The site on the bacterial ribonuclease VapC poses a problem of mixed chemistry: exposed aliphatic and aromatic side chains, mostly on helices, lie beside a stretch rich in acidic residues. A binder has to cover the nonpolar surface while leaving the nearby carboxylates either solvated or paired. Here the binder is a nanobody, and both chains are numbered sequentially, without an antibody scheme.

Target: MNGLSYLLDTNIIIGLLIGNPDAIARLAGIDSPSCAYSAITRMELLSFPDLTDVEAAFIRQLLEPMTYLAVSRAIEDSTIEFRQFHRVKLPDAIIAATAQTHGLQLLTLDKKLAARL

Starting nanobody: EVQLVESGGGLVQPGGSLRLSCAASGRLSDYDILAWYRQAPGKGRELVAGILKIGMTNYADSVKGRFTISRDNAKNTLYLQMNSLRPEDTAVYYCVARRYAFSYEEYDDDEKYDYWGQGTLVTVSS

Computed backbone of the complex, before any changes:
Amino acid sequence: MNGLSYLLDTNIIIGLLIGNPDAIARLAGIDSPSCAYSAITRMELLSFPDLTDVEAAFIRQLLEPMTYLAVSRAIEDSTIEFRQFHRVKLPDAIIAATAQTHGLQLLTLDKKLAARL
Amino acid sequence: EVQLVESGGGLVQPGGSLRLSCAASGRLSDYDILAWYRQAPGKGRELVAGILKIGMTNYADSVKGRFTISRDNAKNTLYLQMNSLRPEDTAVYYCVARRYAFSYEEYDDDEKYDYWGQGTLVTVSS
């Protein structure tokens, strides 16, 4: 899928939904068709306990123009290697591996995760 | 916490228009989502429209193109402009202010925040 440049992680998407100024600023000038999100991010956003119908509606609306990236065998292998060199939780490793495998710049509010890429 | 008071409901003929207002005792800008819900007699509450701080809006399919949600932060008021009203729009309309339970660093409350007005009745009938 041509035109992808960015992988948005869960916390940058949450930041946008709640109006966090840092998230808004980091996404300024970036259009949704150039963005992707991982399987981990989809699961984290939509599995929050007591998620209301209006919250789910906005999450789905925000994700709809972006590209969903499932976990492939290549991403699994990359996740394994990433965790061999970095002390990160499995979800973060999968997100990082998704970005690396697809050649995308990870957009996140998590400075430690961003620094490992 | 906030108290919400809806106004602007009433009886209107099919094809008519109404503008609902929701006044708040506290700052509506402190909430992540503002929304209008409605409940017809004998039915559950349903989402009509929502608006985020960033201005993104969402509408139920049944009202798209006819209803417009908006807010005026200076007047601290949420609005619902309802055009081309139909009998099936008859319901009690509720203003809702909500915070997301999840936040990167702002989550320090283990309660969900859902504040509801008392409702205003809209009747669409010839």

All structures and effects on binding described here come from computation, not measurement. Each candidate is made from, and compared with, the parent, meaning the best design up to that point.

In the starting model, binder Ile33, Leu52, Met56 and Asn58 surround target Phe58. From CDR3, Tyr100 lies against target Leu17, Ile18 and Glu55, while Ala101 and Phe102 reach target Phe48. The framework also takes part, with Leu47 resting on target Val54 and Tyr37 hydrogen-bonding to target Asp53.

## Candidate 1

Asn58→Thr/Arg98→Leu/Tyr100→His is predicted to be severely damaging. In the parent, CDR2 Asn58 hydrogen-bonds to target Gln61, and CDR3 Arg98 and Tyr100 both meet target Glu55. The variant cannot be placed reliably, so its contacts are unknown. Removing a positive charge beside a carboxylate and putting a more polar ring near target Leu17 and Ile18 could both be costly, but the changes cannot be separated.

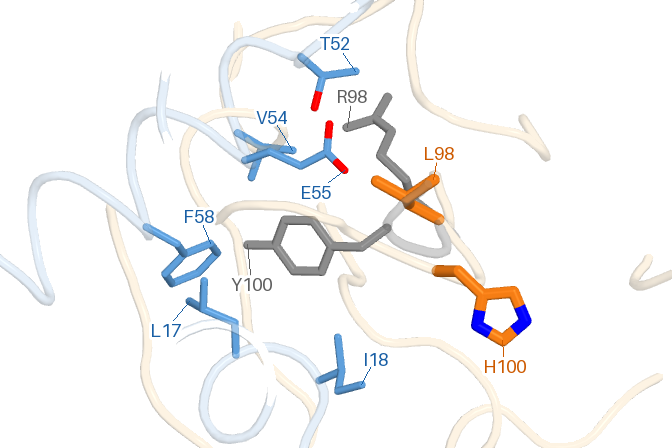
Tyr100→His and Arg98→Leu overlaid on the parent's pose near target Leu17, Ile18, Thr52 and Glu55, with old side chains gray, new ones orange and target residues blue. Only one of the repeated predictions is pictured each time, with dashes for its possible hydrogen bonds; the text follows the consensus of the predictions, so the two can differ.

## Candidate 2

With Phe102→Val, the nanobody is predicted to bind far worse. The parent's CDR3 ring spans target Ile14 and Phe48, whereas the variant has no dependable binding geometry. Valine is still nonpolar, but is probably too short to cover this patch.

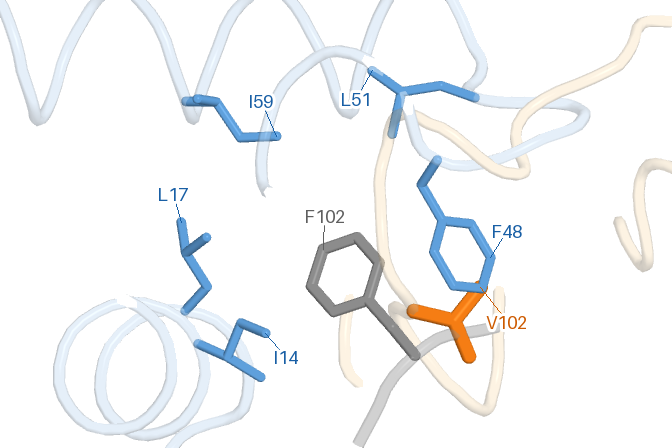
Phe102→Val overlaid on the parent's pose near target Ile14, Leu17 and Phe48.

## Candidate 3

Gly50→Ala is predicted to diminish binding sharply. This CDR2 glycine only grazes target Val54 and Phe58, yet adding a methyl group leaves the complex poorly defined. The position may need glycine's lack of a side chain or its backbone freedom.

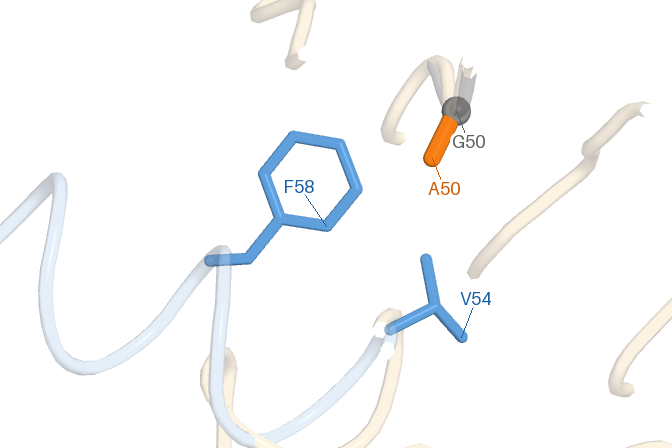
Gly50→Ala overlaid on the parent's pose beside target Val54 and Phe58.

## Candidate 4

Asn58→Arg is predicted to be highly damaging. Asparagine rests on target Phe58 while hydrogen-bonding to Gln61, and no trustworthy arrangement emerges with arginine. A long, charged side chain plausibly fits badly against this aromatic surface.

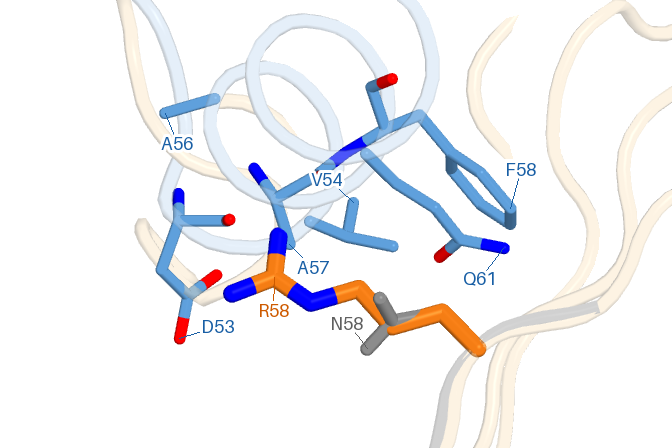
Asn58→Arg overlaid on the parent's pose near target Ala57, Phe58 and Gln61.

## Candidate 5

The combination Leu52→Tyr/Met56→Phe/Lys112→Gln is predicted to bind much worse. In the parent's CDR2, Leu52 touches target Leu17 and Phe58, and Met56 lies along target Phe58, Gln61 and Leu62. CDR3 Lys112 has no persistent partner. Two rigid rings may crowd target Phe58, although the variant's placement is uncertain and no single change can be blamed.

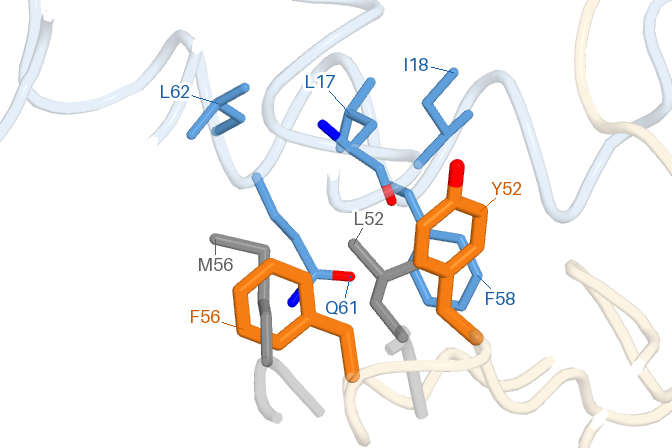
Leu52→Tyr and Met56→Phe with target Leu17, Phe58, Gln61 and Leu62.

## Candidate 6

Lys112→Glu is predicted to diminish binding. Neither side chain holds a lasting contact with the target, and binder Phe102 even gains one with target Leu51, so the contacts do not explain the loss. Charge reversal near target Asp50 and Glu55 may introduce repulsion at a distance.

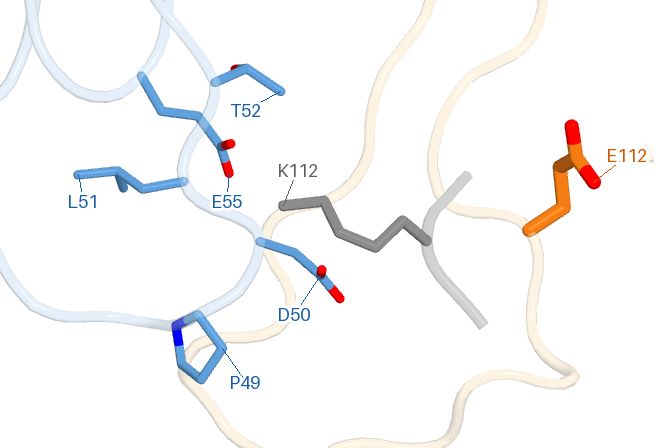
Lys112→Glu near target Asp50, Thr52 and Glu55.

## Candidate 7

Ala101→Val is predicted to be advantageous, and this candidate becomes the parent. Alanine sits against target Phe48, whereas valine only brushes it, so closer packing does not account for the gain. The β-branched residue might instead restrict CDR3 to a useful conformation.

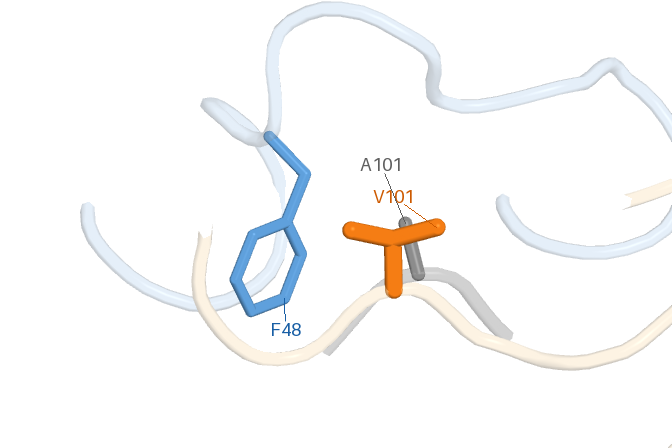
Ala101→Val beside target Phe48.

## Candidate 8

The Ile51→Leu variant is predicted to bind worse. Both isomers make only glancing contact with target Phe58, but neighbouring binder Leu52 loses its contact with target Leu17. Moving the side-chain branch may therefore act indirectly, by altering how CDR2 is presented.

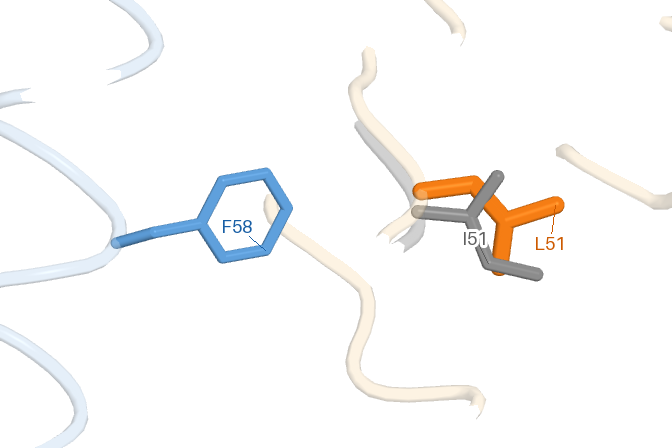
Ile51→Leu near target Phe58.

## Candidate 9

Thr57→Val is predicted to be tolerated, with no clear gain, and the parent keeps threonine. This CDR2 position hydrogen-bonds to target Gln61 through its backbone in both designs, which probably explains why exchanging a hydroxyl for a methyl matters little.

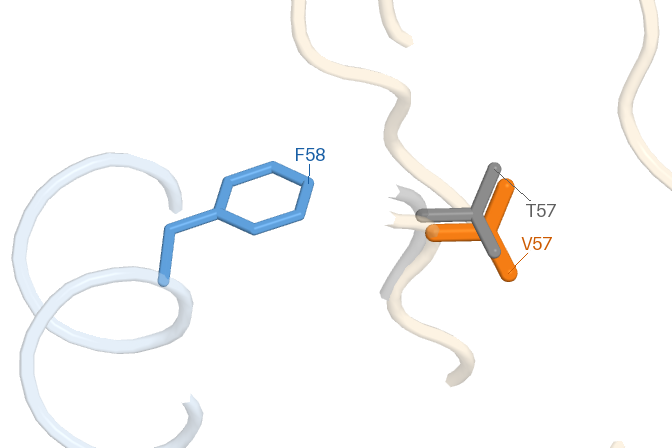
Thr57→Val near target Phe58.

## Candidate 10

Asn58→Thr/Arg99→Val/Phe102→Ile is predicted to leave binding about the same and is not carried forward. Thr58 preserves both the contact with target Phe58 and the hydrogen bond to Gln61, while binder position 99 still only skims target Glu55. Ile102 stays on target Ile14 but exchanges Phe48 for Ile18.

Elsewhere, binder Tyr100 reaches target Ile59, and binder Tyr107 gains a hydrogen bond to target Asp50 as Arg98 loses one to that residue's backbone. These shifts may offset one another. In this setting, at least, position 102 need not be aromatic.

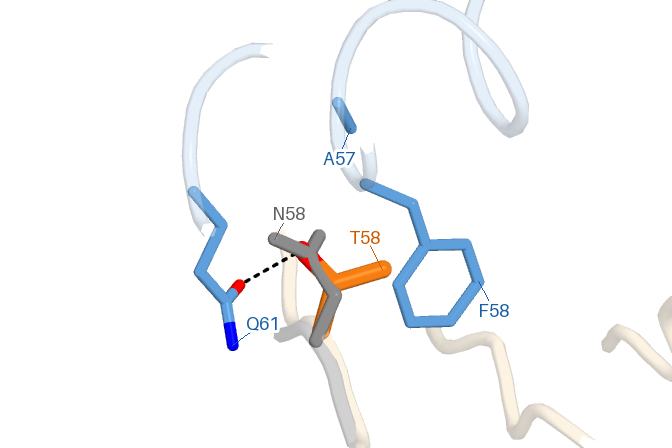
Asn58→Thr with target Ala57, Phe58 and Gln61.

## Candidate 11

Lys53→Val is predicted to diminish binding greatly. In CDR2, valine settles against target Ile18, which lysine scarcely reaches, but binder Arg98 loses its hydrogen bond to the target Asp50 backbone. Candidate 10 loses that bond without a net penalty, so it is an incomplete explanation. Lysine's positive charge may be useful against this acidic target.

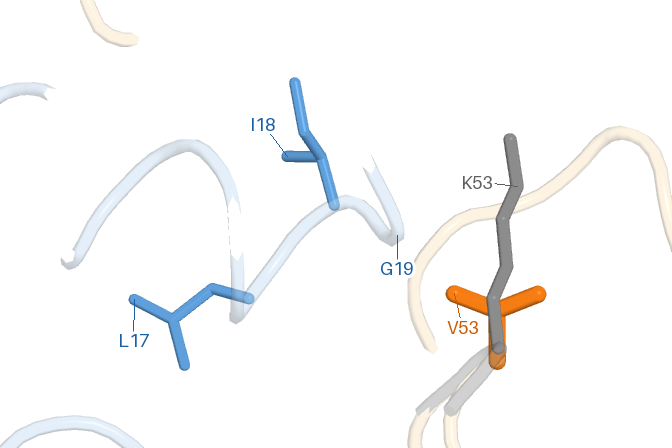
Lys53→Val beside target Leu17, Ile18 and Gly19.

## Candidate 12

Gly50→Pro is predicted to be damaging. Proline makes fuller contact with target Val54 and Phe58, and binder Lys53 gains a hydrogen bond to the target Ile18 backbone. However, framework Tyr37 loses both its hydrogen bond and its packing with target Asp53, and binder Arg98 leaves target Thr52. Filling this space appears to shift the interface at the expense of other contacts.

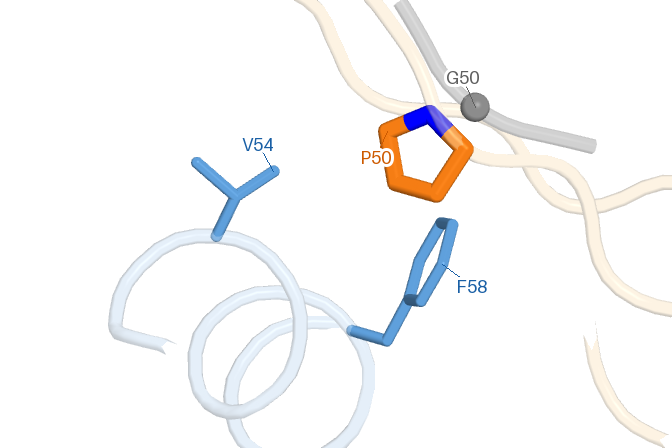
Gly50→Pro beside target Val54 and Phe58.

## Candidate 13

With Gly50→Glu, the design is predicted to bind far worse. Its orientation is unresolved, but the parent's geometry would put a carboxylate next to nonpolar target Val54 and Phe58. Since alanine and proline also fare poorly, the likeliest common cause is the loss of glycine itself.

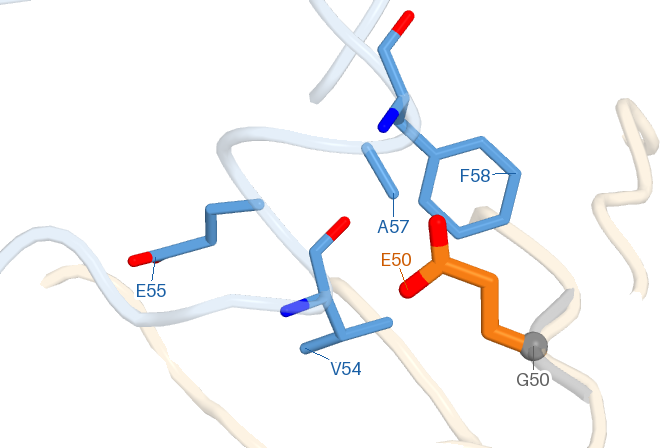
Gly50→Glu overlaid on the parent's pose near target Val54, Glu55 and Phe58.

## Candidate 14

Tyr100→Phe is predicted to boost binding and joins Val101 in the parent. The ring keeps its contacts with target Leu17, Ile18 and Glu55. Binder Val101 now meets target Glu55 and binder Phe102 reaches target Ile18, although Arg98 gives up contacts with target Asp50, Thr52 and Glu55. Removing the hydroxyl may lower the cost of burying this position and let CDR3 settle differently.

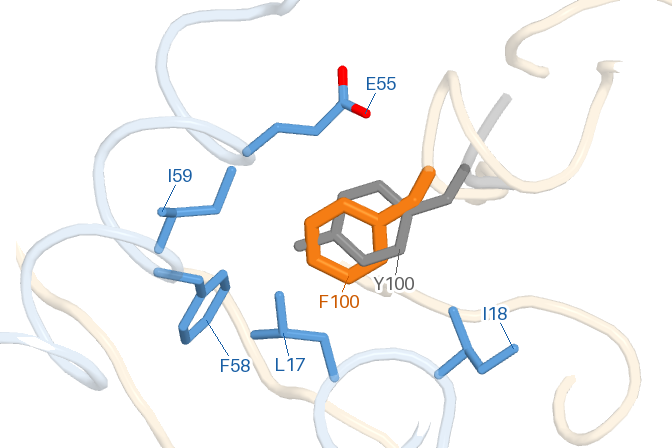
Tyr100→Phe among target Leu17, Ile18, Glu55 and Phe58.

## Candidate 15

Glu105→Asp is predicted to be neutral and is not retained. Neither residue at this CDR3 position engages the target consistently, and the charge is conserved, so shortening the side chain presumably disturbs little.

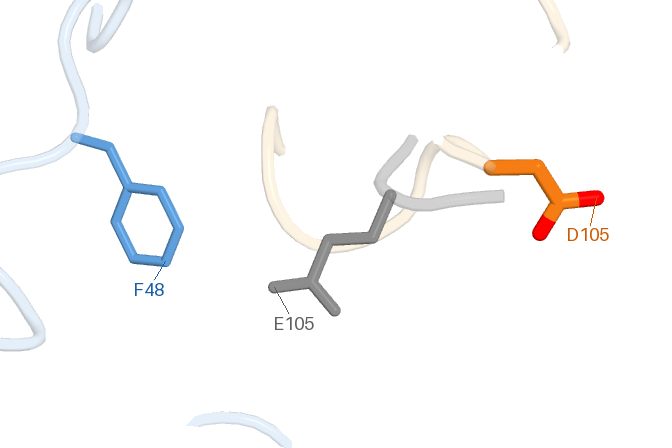
Glu105→Asp shown with target Phe48.

## Candidate 16

Phe100→Ala is predicted to be tolerated, with binding about unchanged, and phenylalanine stays in the parent. Alanine loses target Leu17 and Ile18 and only grazes Glu55, while binder Arg98 regains target Thr52. The contacts do not readily explain so small an effect. The result suggests that phenylalanine's advantage over tyrosine owes more to the missing hydroxyl than to ring packing.

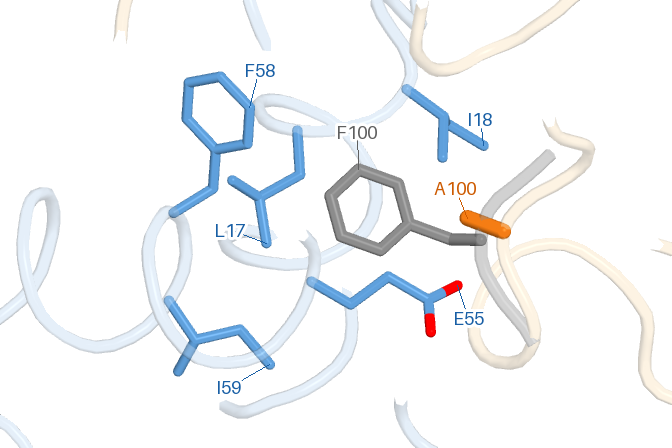
Phe100→Ala among target Leu17, Ile18 and Glu55.

## Candidate 17

Asp32→Val/Ile54→Tyr/Val101→Lys is predicted to be strongly damaging. CDR1 position 32 stays against target Ile18, while CDR2 position 54 moves from target Leu16 to Ile18 and Gly19. Lys101 keeps the backbone hydrogen bond to target Glu55 but loses valine's packing against Phe48 and Glu55, and binder Arg98 regains target Thr52. The lost aliphatic contacts are plausible causes, though none of the changes is tested alone.

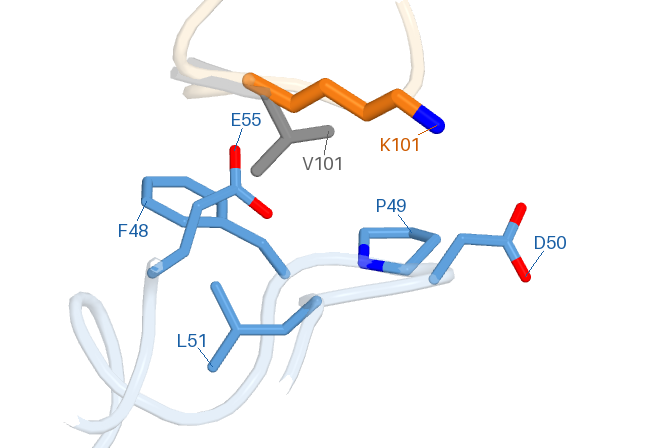
Val101→Lys near target Phe48, Asp50 and Glu55.

## Candidate 18

The Asn58→Ile/Arg99→His/Asp114→Glu variant is predicted to bind better, and all three changes are kept. Ile58 gives up the hydrogen bond to target Gln61 and lies against Ala57, Phe58 and Gln61. In CDR3, His99 only skims target Glu55, as arginine does, position 114 still lacks a stable partner, and Phe100 trades target Ile18 for Phe58. Broader nonpolar contact at position 58 is a reasonable explanation, but its share of the gain is not isolated.

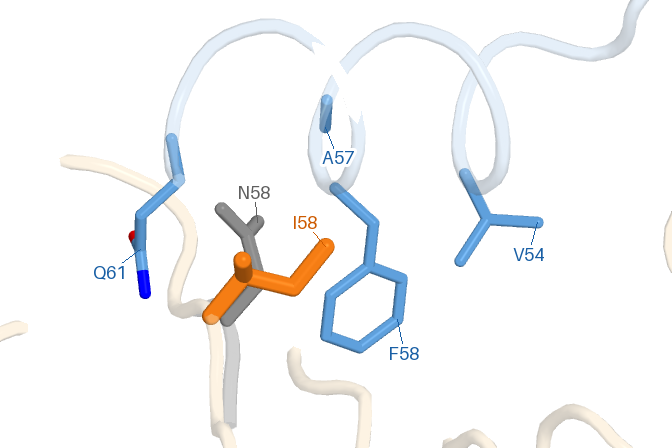
Asn58→Ile with target Ala57, Phe58 and Gln61.

## The resulting design

Candidate 18 is the best design overall and is predicted to bind far better than the starting nanobody. It carries Asn58→Ile/Arg99→His/Tyr100→Phe/Ala101→Val/Asp114→Glu, and its interface is modelled with confidence.

Final nanobody: EVQLVESGGGLVQPGGSLRLSCAASGRLSDYDILAWYRQAPGKGRELVAGILKIGMTIYADSVKGRFTISRDNAKNTLYLQMNSLRPEDTAVYYCVARHFVFSYEEYDDDEKYEYWGQGTLVTVSS

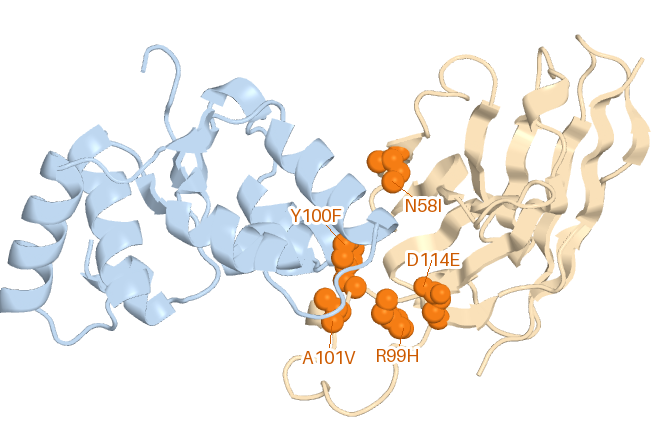
The final complex, with the target pale blue, the binder pale orange and side chains that differ from the start as orange spheres.

## What the site favors

The predictions favor a nonpolar collar around target Phe58, formed by binder Ile33, Leu52, Met56 and Ile58, with glycine kept at position 50. Binder Leu47 and Ile54 extend this surface to target Val54 and to Leu16 and Ile24, respectively. In CDR3, they favor valine at 101 and a large hydrophobic residue at 102, where phenylalanine covers target Ile14, Leu17, Ile18 and Phe48. Position 100 does best without a polar group, and its size matters little.

Around this core, the final model pairs the target's polar groups. Binder Arg98 and Lys112 form salt bridges with target Glu55 and Asp50, respectively, Tyr37 hydrogen-bonds to target Asp53, and the backbone of binder residue 57 bonds to target Gln61. Conservative changes at binder positions 57 and 105 are predicted to be tolerated.

The predictions argue against replacing binder Gly50, and against leucine at 51, valine at 53 or 102, arginine at 58 and glutamate at 112. Aromatic residues at 52, 54 and 56 and lysine at 101 are also suspect, though seen only in combinations. Overall, they favor added nonpolar contact only where it preserves the existing fit and the binder's positive charges at 53, 98 and 112.